# Nanobody mutations against a YCII-related protein

The surface covered by this nanobody takes in a helical stretch of the target, a nearby strand and the start of the chain. The target is a YCII-related domain-containing protein from Chitinophaga, or possibly one domain of it.

Target sequence: MNYGQPHGVLLFFNRGKNWSREDRMAYLAAQTAFYGQLQQQGKVLQTSRLVHEEGLFVSLSISSDTELCTILANDPAIQAEVSQVIHAVPVTF

Starting nanobody: QVQLVESGGGLVRTGGSLRLSCAASGSTSRILLVKWYRQAPGLQREWIATIIFRVLIEYASSVEGRFTGSRENEETVYLYLNNLEPEDTAVYYCEVFVAKTKKFYWGQGTQVTVSS

The two are predicted to dock like this:
């Protein structure tokens, strides 16, 4: 299923286990910049901060689970455990 | 060094259930993605389930509705096998993507045998 078939995934983020750290806003800003760069590359179709500041929505265009995992492994807020994925929905575009 | 161990296999009768587990050993082994595969004798390895994070779970049509994947923590993943049939007899493998190393790792497999 995952290889050779283009598809997307809708990602919903919320608080990670290190949300209470005092420097969390720097990581959230870095996270926004990270997905902004991916948007310039055509890998992110939309990024939206949810009504509550801890929530983030990102729609990704990916070609494989490997690509998805690589993107998430490089997300600075996920690396710092300030943010975590709480929902992921596979989609077609 | 990351090392994966699958467990929970065994002999079960048709209609029975098993719980497979895939556990990473090694310091700070946060798993982002787990894929489950199986290989029956003489056949090619077949993808059966993918679990991404704690929330996204996809299944092959041959097992959907009967198998349920879950994650209990960042180092251990389960696959619940229900309503087993003889055709489910195979060695079951997990493949995981580890966040820190950004690499995939395989387990050695656990045998599931379903008797009539």
């Amino acid at each position: 299923m995952n290889y050779g078939q283009p598809h997307g995934v809708l990602l919903f983020f919320n608080r990670g286990k290190n949300w209470s750290r005092e420097d969390r806003m720097a990581y959230l800003a870095a996270q926004t910049a990270f997905y902004g760069q991916l948007q310039q590359q055509g890998k992110v179709l939309q990024t939206s901060r949810l009504v509550h500041e801890e929530g983030l929505f990102v729609s990704l265009s990916i070609s494989s689970d490997t690509e998805l995992c690589t993107i998430l492994a490089n997300d600075p807020a996920i690396q710092a455990e300030v943010s975590q994925v709480i929902h992921a929905v596979p989609v077609t575009f | 060094q990351v090392q994966l161990v699958e467990s929970g296999g065994g002999l079960v009768r048709t209609g029975g259930s098993l719980r497979l587990s895939c556990a990473a050993s090694g310091s700070t082994s946060r798993i982002l993605l787990v894929k489950w595969y199986r290989q029956a004798p003489g056949l090619q390895r077949e993808w059966i389930a993918t679990i991404i994070f704690r929330v996204l779970i996809e299944y092959a049509s041959s097992v959907e509705g009967r198998f349920t994947g879950s994650r209990e923590n960042e180092e251990t993943v389960y696959l619940y096998l229900n309503n087993l049939e003889p055709e489910d007899t195979a060695v079951y493998y997990c493949e995981v993507f580890v966040a820190k190393t950004k690499k995939f790792y395989w387990g050695q497999g656990t045998q599931v045998t379903v008797s009539s």

Every structure and binding outcome here comes from computation, not experiment. Residues are numbered sequentially along each chain, without an antibody numbering scheme. Each mutant is compared with the parent, the best design up to that point.

## 1. I52L

Q: What happens when the binder's CDR2 receives I52L?

A: The mutation is predicted to boost binding. Both isoleucine and leucine rest against the target's Leu68, so the contacts do not explain the gain. Moving the branch away from the backbone may give a better hydrophobic fit. This mutant becomes the parent.

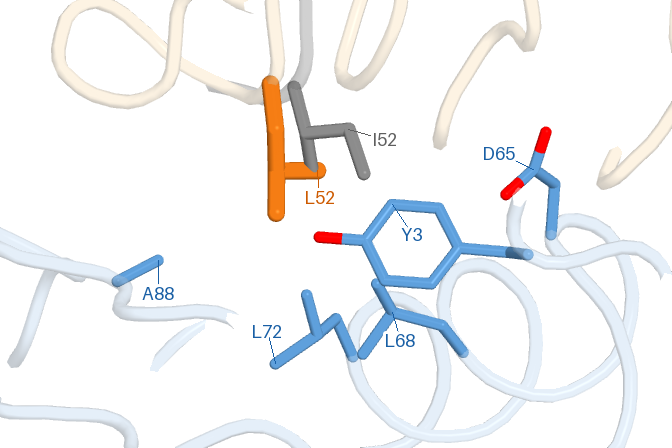
I52L near the target's Asp65, Leu68 and Leu72, with the old side chain gray, the new one orange and target residues blue. Throughout, dashed lines are the polar contacts of just the one model drawn; the text follows the consensus of the predictions, so the two can differ.

## 2. F97T

Q: How does F97T, in CDR3, fare?

A: Computed binding goes down sharply. The binder's Phe97 lies against Cys69 and Ala73 on the target helix, whereas the mutant cannot be placed reliably on the target. Small, polar threonine probably cannot cover the same surface. The parent stays.

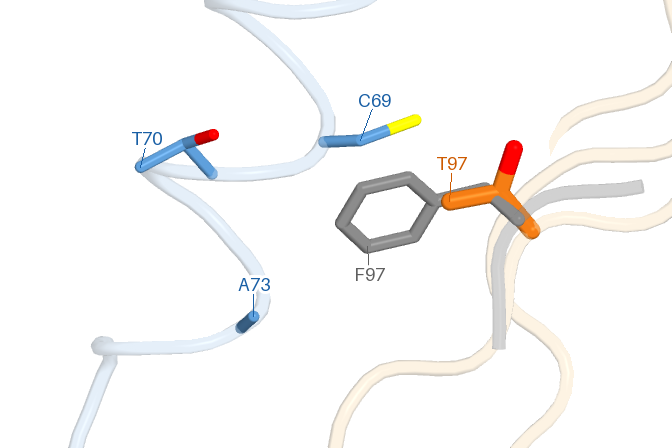
F97T with the target's Cys69, Thr70 and Ala73.

## 3. L52D

Q: What does L52D do in CDR2?

A: The predicted effect is strongly negative, and the mutation is dropped. The binder's Leu52 meets the target's Leu68, but aspartate yields no dependable model of the complex. Burying a charge against a hydrophobic side chain is likely to be costly.

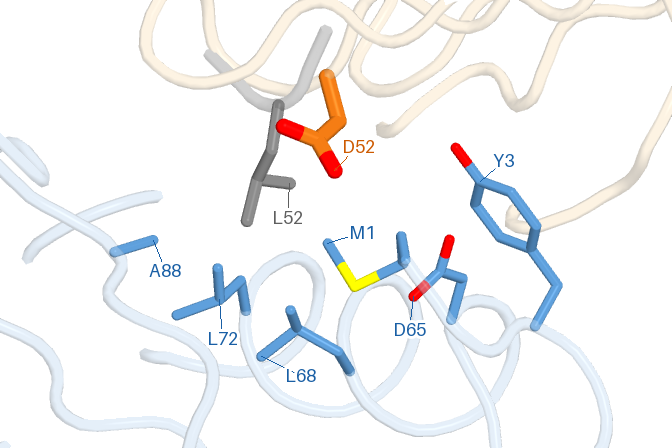
L52D with the target's Asp65, Leu68 and Leu72.

## 4. F97L and A99W

Q: What follows from combining F97L and A99W in CDR3?

A: The pair is predicted to diminish binding greatly. In the parent, Phe97 covers the target's Cys69 and Ala73, while Ala99 only grazes that alanine. The mutant's placement is uncertain, and this comparison cannot separate the lost ring from the added bulk. Neither mutation is kept.

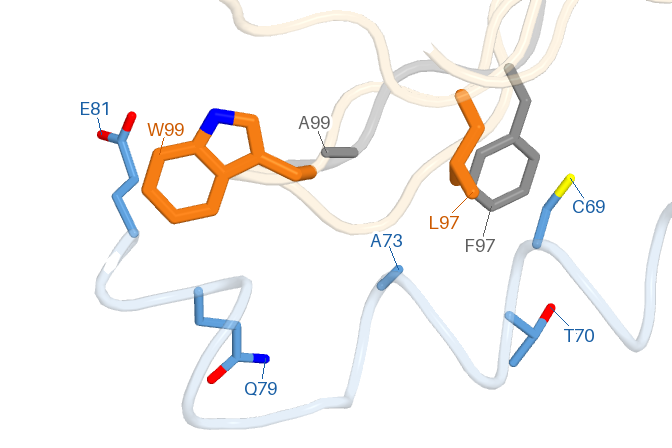
F97L and A99W with the target's Cys69, Ala73 and Glu81.

## 5. L56Y

Q: How does CDR2 respond to L56Y?

A: Computed binding is essentially unchanged. The binder's Leu56 touches the target's Ala88 and Pro90, and tyrosine retains only the proline. Elsewhere, the binder's Leu33 reaches target Asp65 and its Val55 reaches target Val85, perhaps offsetting the loss. The parent stays.

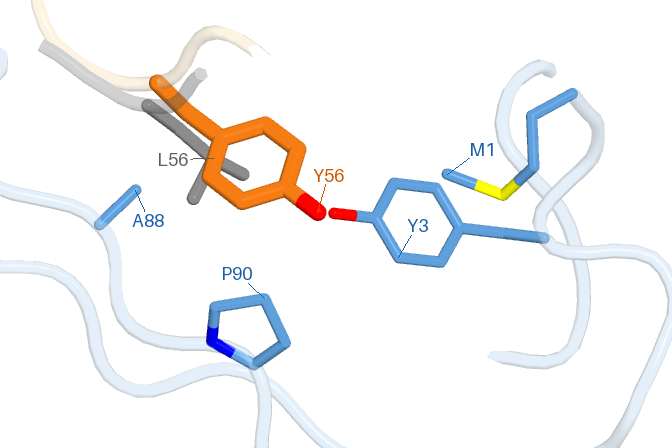
L56Y with the target's Ala88 and Pro90.

## 6. L33M

Q: What is the effect of L33M in CDR1?

A: Computed binding goes up. In this parent, Leu33 touches the target's Cys69, while methionine spans both Cys69 and Asp65, a helical turn apart. Its flexible, unbranched chain may follow the helix more closely. The mutation is carried forward.

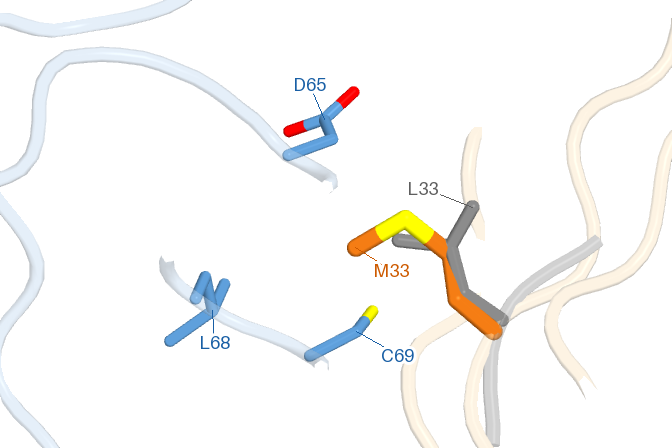
L33M with the target's Asp65, Leu68 and Cys69.

## 7. E58Q and F104W

Q: What happens with E58Q in CDR2 and F104W in CDR3?

A: The predicted effect is positive. The binder's Glu58 has no consistent partner in this parent, but neutral glutamine hydrogen-bonds to the target's Tyr3 and nestles against it and Pro90.

The binder's Phe104 touches the target's Asp65 and Thr66. Tryptophan keeps Asp65, reaches Cys69 and hydrogen-bonds to Thr66, as its ring NH allows. Either mutation or both could supply the gain, and both enter the parent.

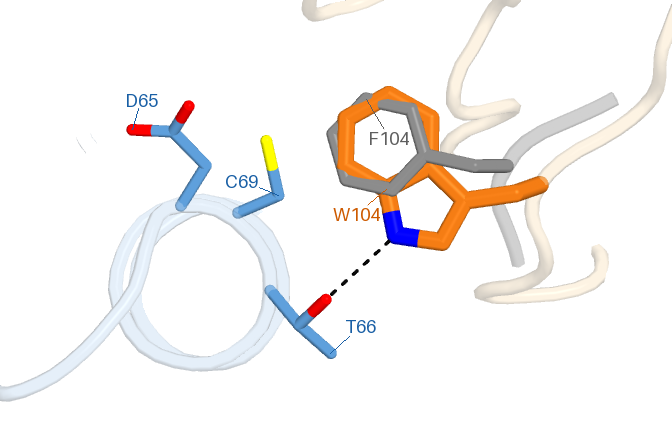
F104W with the target's Asp65, Thr66 and Cys69.

## 8. L52K

Q: How does L52K, in CDR2, compare with the parent?

A: It is predicted to diminish binding. The binder's Leu52, now lying against the target's Leu72, gives way to a lysine that forms a salt bridge with target Asp65. The binder's Phe53 gains target Leu68, but its Gln58 loses packing with target Tyr3 and its Trp104 with target Cys69. The salt bridge apparently cannot repay the lost packing, and leucine stays.

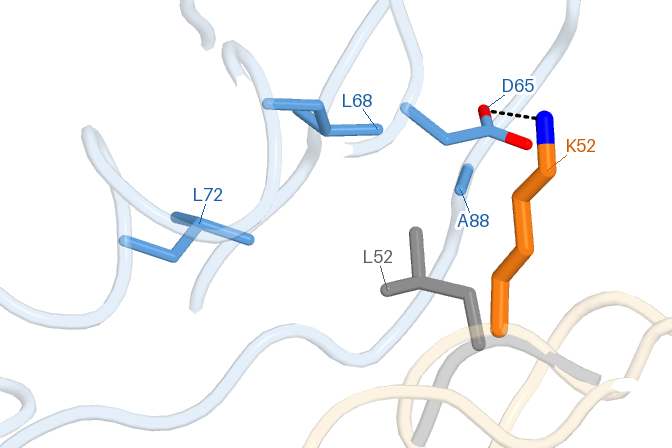
L52K with the target's Asp65, Leu68 and Leu72.

## 9. F53G and V98I

Q: What comes of F53G in CDR2 together with V98I in CDR3?

A: Computed binding goes down. The binder's Phe53 bridges the target's Leu72 and Val85, contacts that glycine gives up. The binder's Leu56 also leaves target Pro90. Neither valine nor isoleucine at 98 engages the target consistently, so the missing ring is the likelier cause, though the pair cannot establish that. Both mutations are dropped.

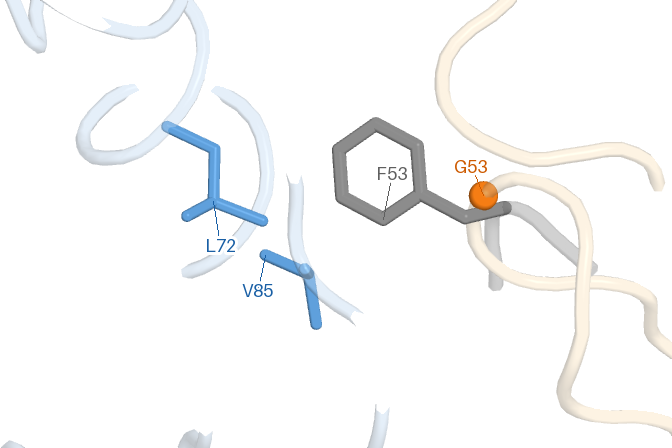
F53G with the target's Leu72 and Val85.

## 10. F97Q

Q: What does F97Q do in CDR3?

A: The predicted effect is strongly negative. The parent's Phe97 sits against the target's Cys69, while the mutant has no trustworthy bound arrangement. Glutamine is longer than threonine, but its polar amide seems no substitute for a broad nonpolar ring. The parent stays.

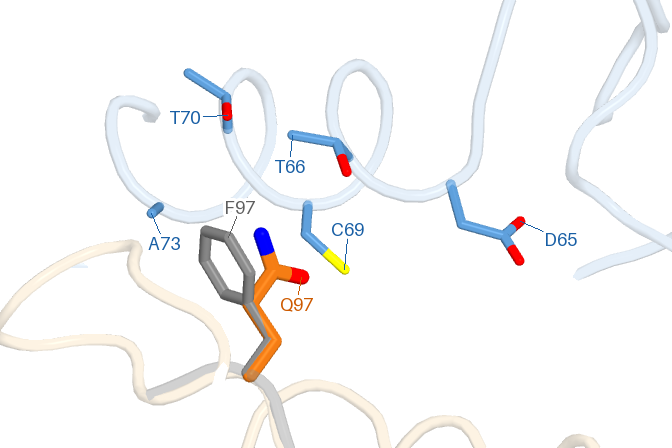
F97Q, with the mutant laid onto the parent's pose, near the target's Thr66, Cys69 and Ala73.

## 11. F97E

Q: And F97E at the same position?

A: Computed binding goes down steeply, and the mutation is discarded. Glutamate replaces the ring facing the target's Cys69, leaving the complex poorly defined. Charge may add a penalty, but neutral replacements fare badly too, so losing the ring is the simpler explanation.

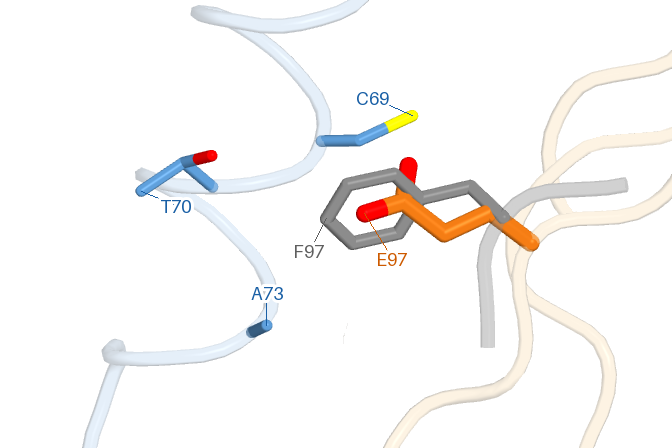
F97E with the target's Cys69, Thr70 and Ala73.

## 12. L32N

Q: How does CDR1 respond to L32N?

A: The predicted effect is neutral. The binder's Leu32 touches the target's Leu72 and Ala73, whereas asparagine lies against target Cys69 and hydrogen-bonds to its backbone. The binder's Leu52 loses target Leu72, but its Glu74 is no longer close to the similarly charged target Glu81. Gains and losses may cancel, and the parent stays.

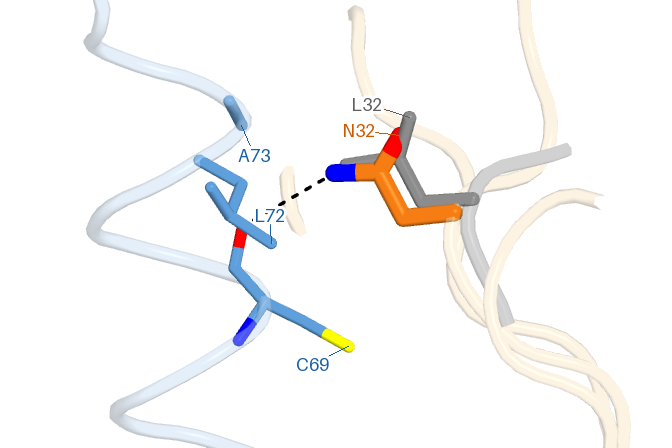
L32N with the target's Cys69, Leu72 and Ala73.

## 13. L32G

Q: What happens with L32G instead?

A: This mutation is predicted to diminish binding. Glycine gives up the target's Leu72 and Ala73 and, unlike asparagine, offers nothing in exchange. Packing also lapses between binder Leu56 and target Ala88, and between binder Gln58 and target Tyr3. The position seems to need a side chain that reaches the helix, so leucine is retained.

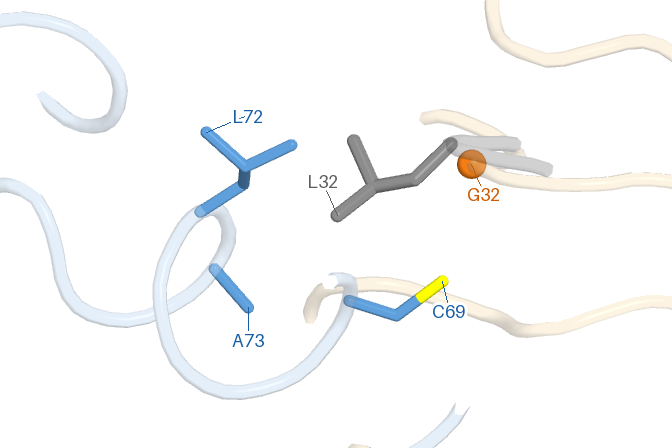
L32G with the target's Cys69, Leu72 and Ala73.

## 14. F53G

Q: How does F53G, in CDR2, fare alone?

A: The predicted effect is negative. Contact with the target's Leu72 and Val85 again disappears, showing that this mutation costs predicted binding without V98I. The ring probably fills the hydrophobic space between helix and strand, and glycine may also loosen the loop. Phenylalanine stays.

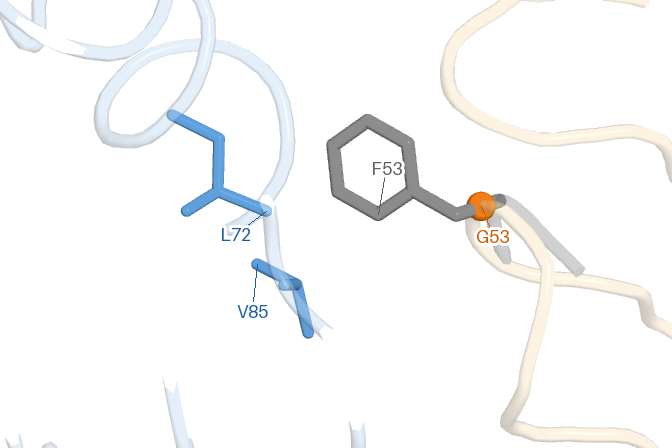
F53G on its own with the target's Leu72 and Val85.

## 15. L32M

Q: What is the effect of L32M in CDR1?

A: Computed binding holds level. Methionine preserves leucine's contacts with the target's Leu72 and Ala73 and adds Cys69, yet the wider reach brings no clear benefit. As with asparagine, the site appears tolerant provided the helix remains engaged. The parent is unchanged.

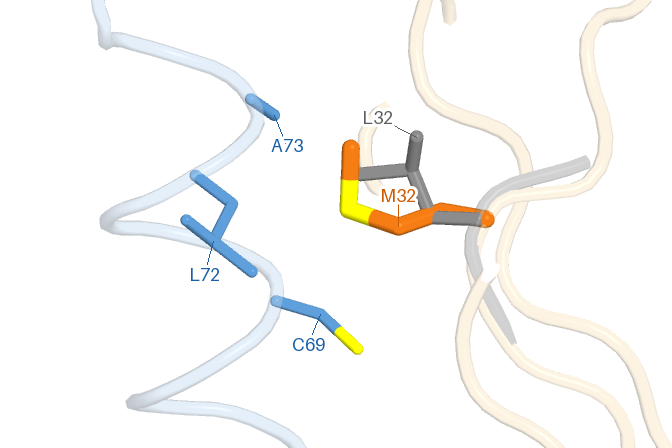
L32M with the target's Cys69, Leu72 and Ala73.

## 16. F97L

Q: What does F97L, in CDR3, do by itself?

A: It is predicted to diminish binding severely. Replacing the ring beside the target's Cys69 leaves the binder without a reliable placement, even in the absence of A99W. Leucine is nonpolar too, which suggests that phenylalanine's size and flat shape matter beyond its hydrophobicity. The mutation is dropped.

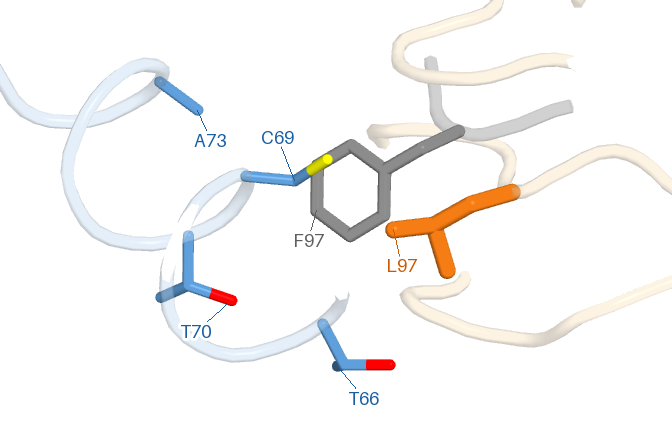
F97L with the target's Thr66, Cys69 and Ala73.

## 17. M33Y

Q: How does M33Y compare in CDR1?

A: Computed binding goes down by a large margin. Like methionine, tyrosine touches the target's Asp65 and Cys69, and it adds a hydrogen bond to Asp65. The contacts therefore do not explain the drop, though a rigid ring may crowd a site that accommodates leucine and methionine. The parent stays.

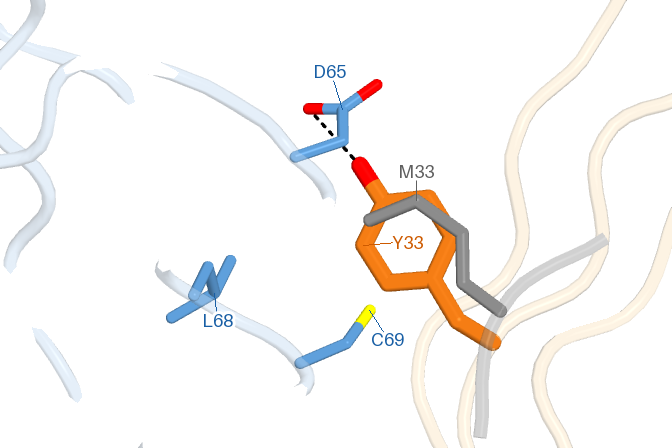
M33Y with the target's Asp65, Leu68 and Cys69.

## 18. L56S and A99L

Q: What follows from L56S in CDR2 together with A99L in CDR3?

A: The predicted effect is negligible. Serine gives up the target's Ala88 and Pro90, while leucine at 99 turns a glancing touch on target Ala73 into firmer contact. The binder's Phe53 trades target Leu72 for Ile78 and Gln84, its Ile57 gains target Ala88, and its Gln58 loses packing with target Tyr3. These shifts may balance, but neither mutation is isolated. Neither is kept.

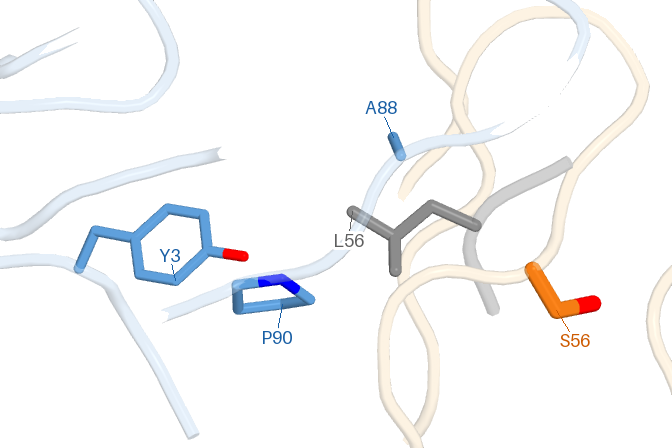
L56S with the target's Tyr3, Ala88 and Pro90.

## What the target wants from a binder

The best design overall is mutant 7, carrying L33M, I52L, E58Q and F104W. Its computed binding is far above that of the starting nanobody, and its interface is modelled with confidence.

Final nanobody: QVQLVESGGGLVRTGGSLRLSCAASGSTSRILMVKWYRQAPGLQREWIATILFRVLIQYASSVEGRFTGSRENEETVYLYLNNLEPEDTAVYYCEVFVAKTKKWYWGQGTQVTVSS

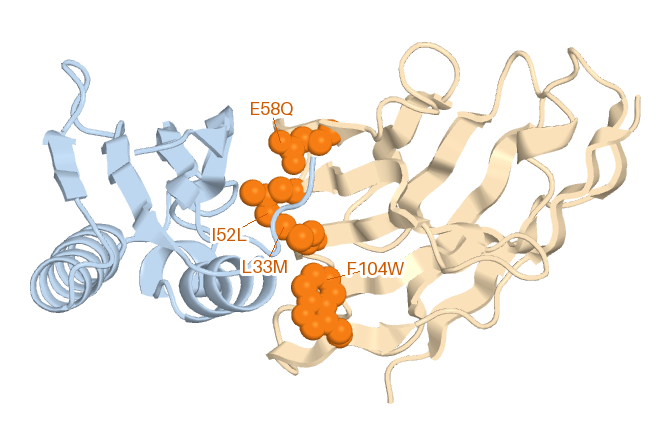
The whole final complex, with the target pale blue, the binder pale orange and side chains that differ from the start as orange spheres.

The predictions favor close, largely nonpolar coverage of the target helix from Asp65 to Ala73. On the binder, that means phenylalanine at 97 and flexible methionine at 33 against target Cys69, with leucine at 52 against target Leu72. Phenylalanine at 53 links that leucine to target Val85. Binder position 32 needs a side chain that reaches the helix, with leucine, methionine and asparagine serving about equally, while position 56 appears more forgiving.

Polar contacts complete the modelled interface. The binder's Gln58 and Trp104, favored as a pair, hydrogen-bond to target Tyr3 and Thr66, respectively. Its Lys35 forms a salt bridge with target Asp65, and its Arg30 and Lys102 hydrogen-bond to the target's Ile78 backbone and Asn74, although these lysines and the arginine are never varied.

The predictions argue against charge at 52, glycine at 32 or 53, tyrosine at 33, and every tested replacement of Phe97. On this surface, a new hydrogen bond or salt bridge is no guarantee of better predicted binding, and a well-fitting hydrophobic side chain is usually worth keeping.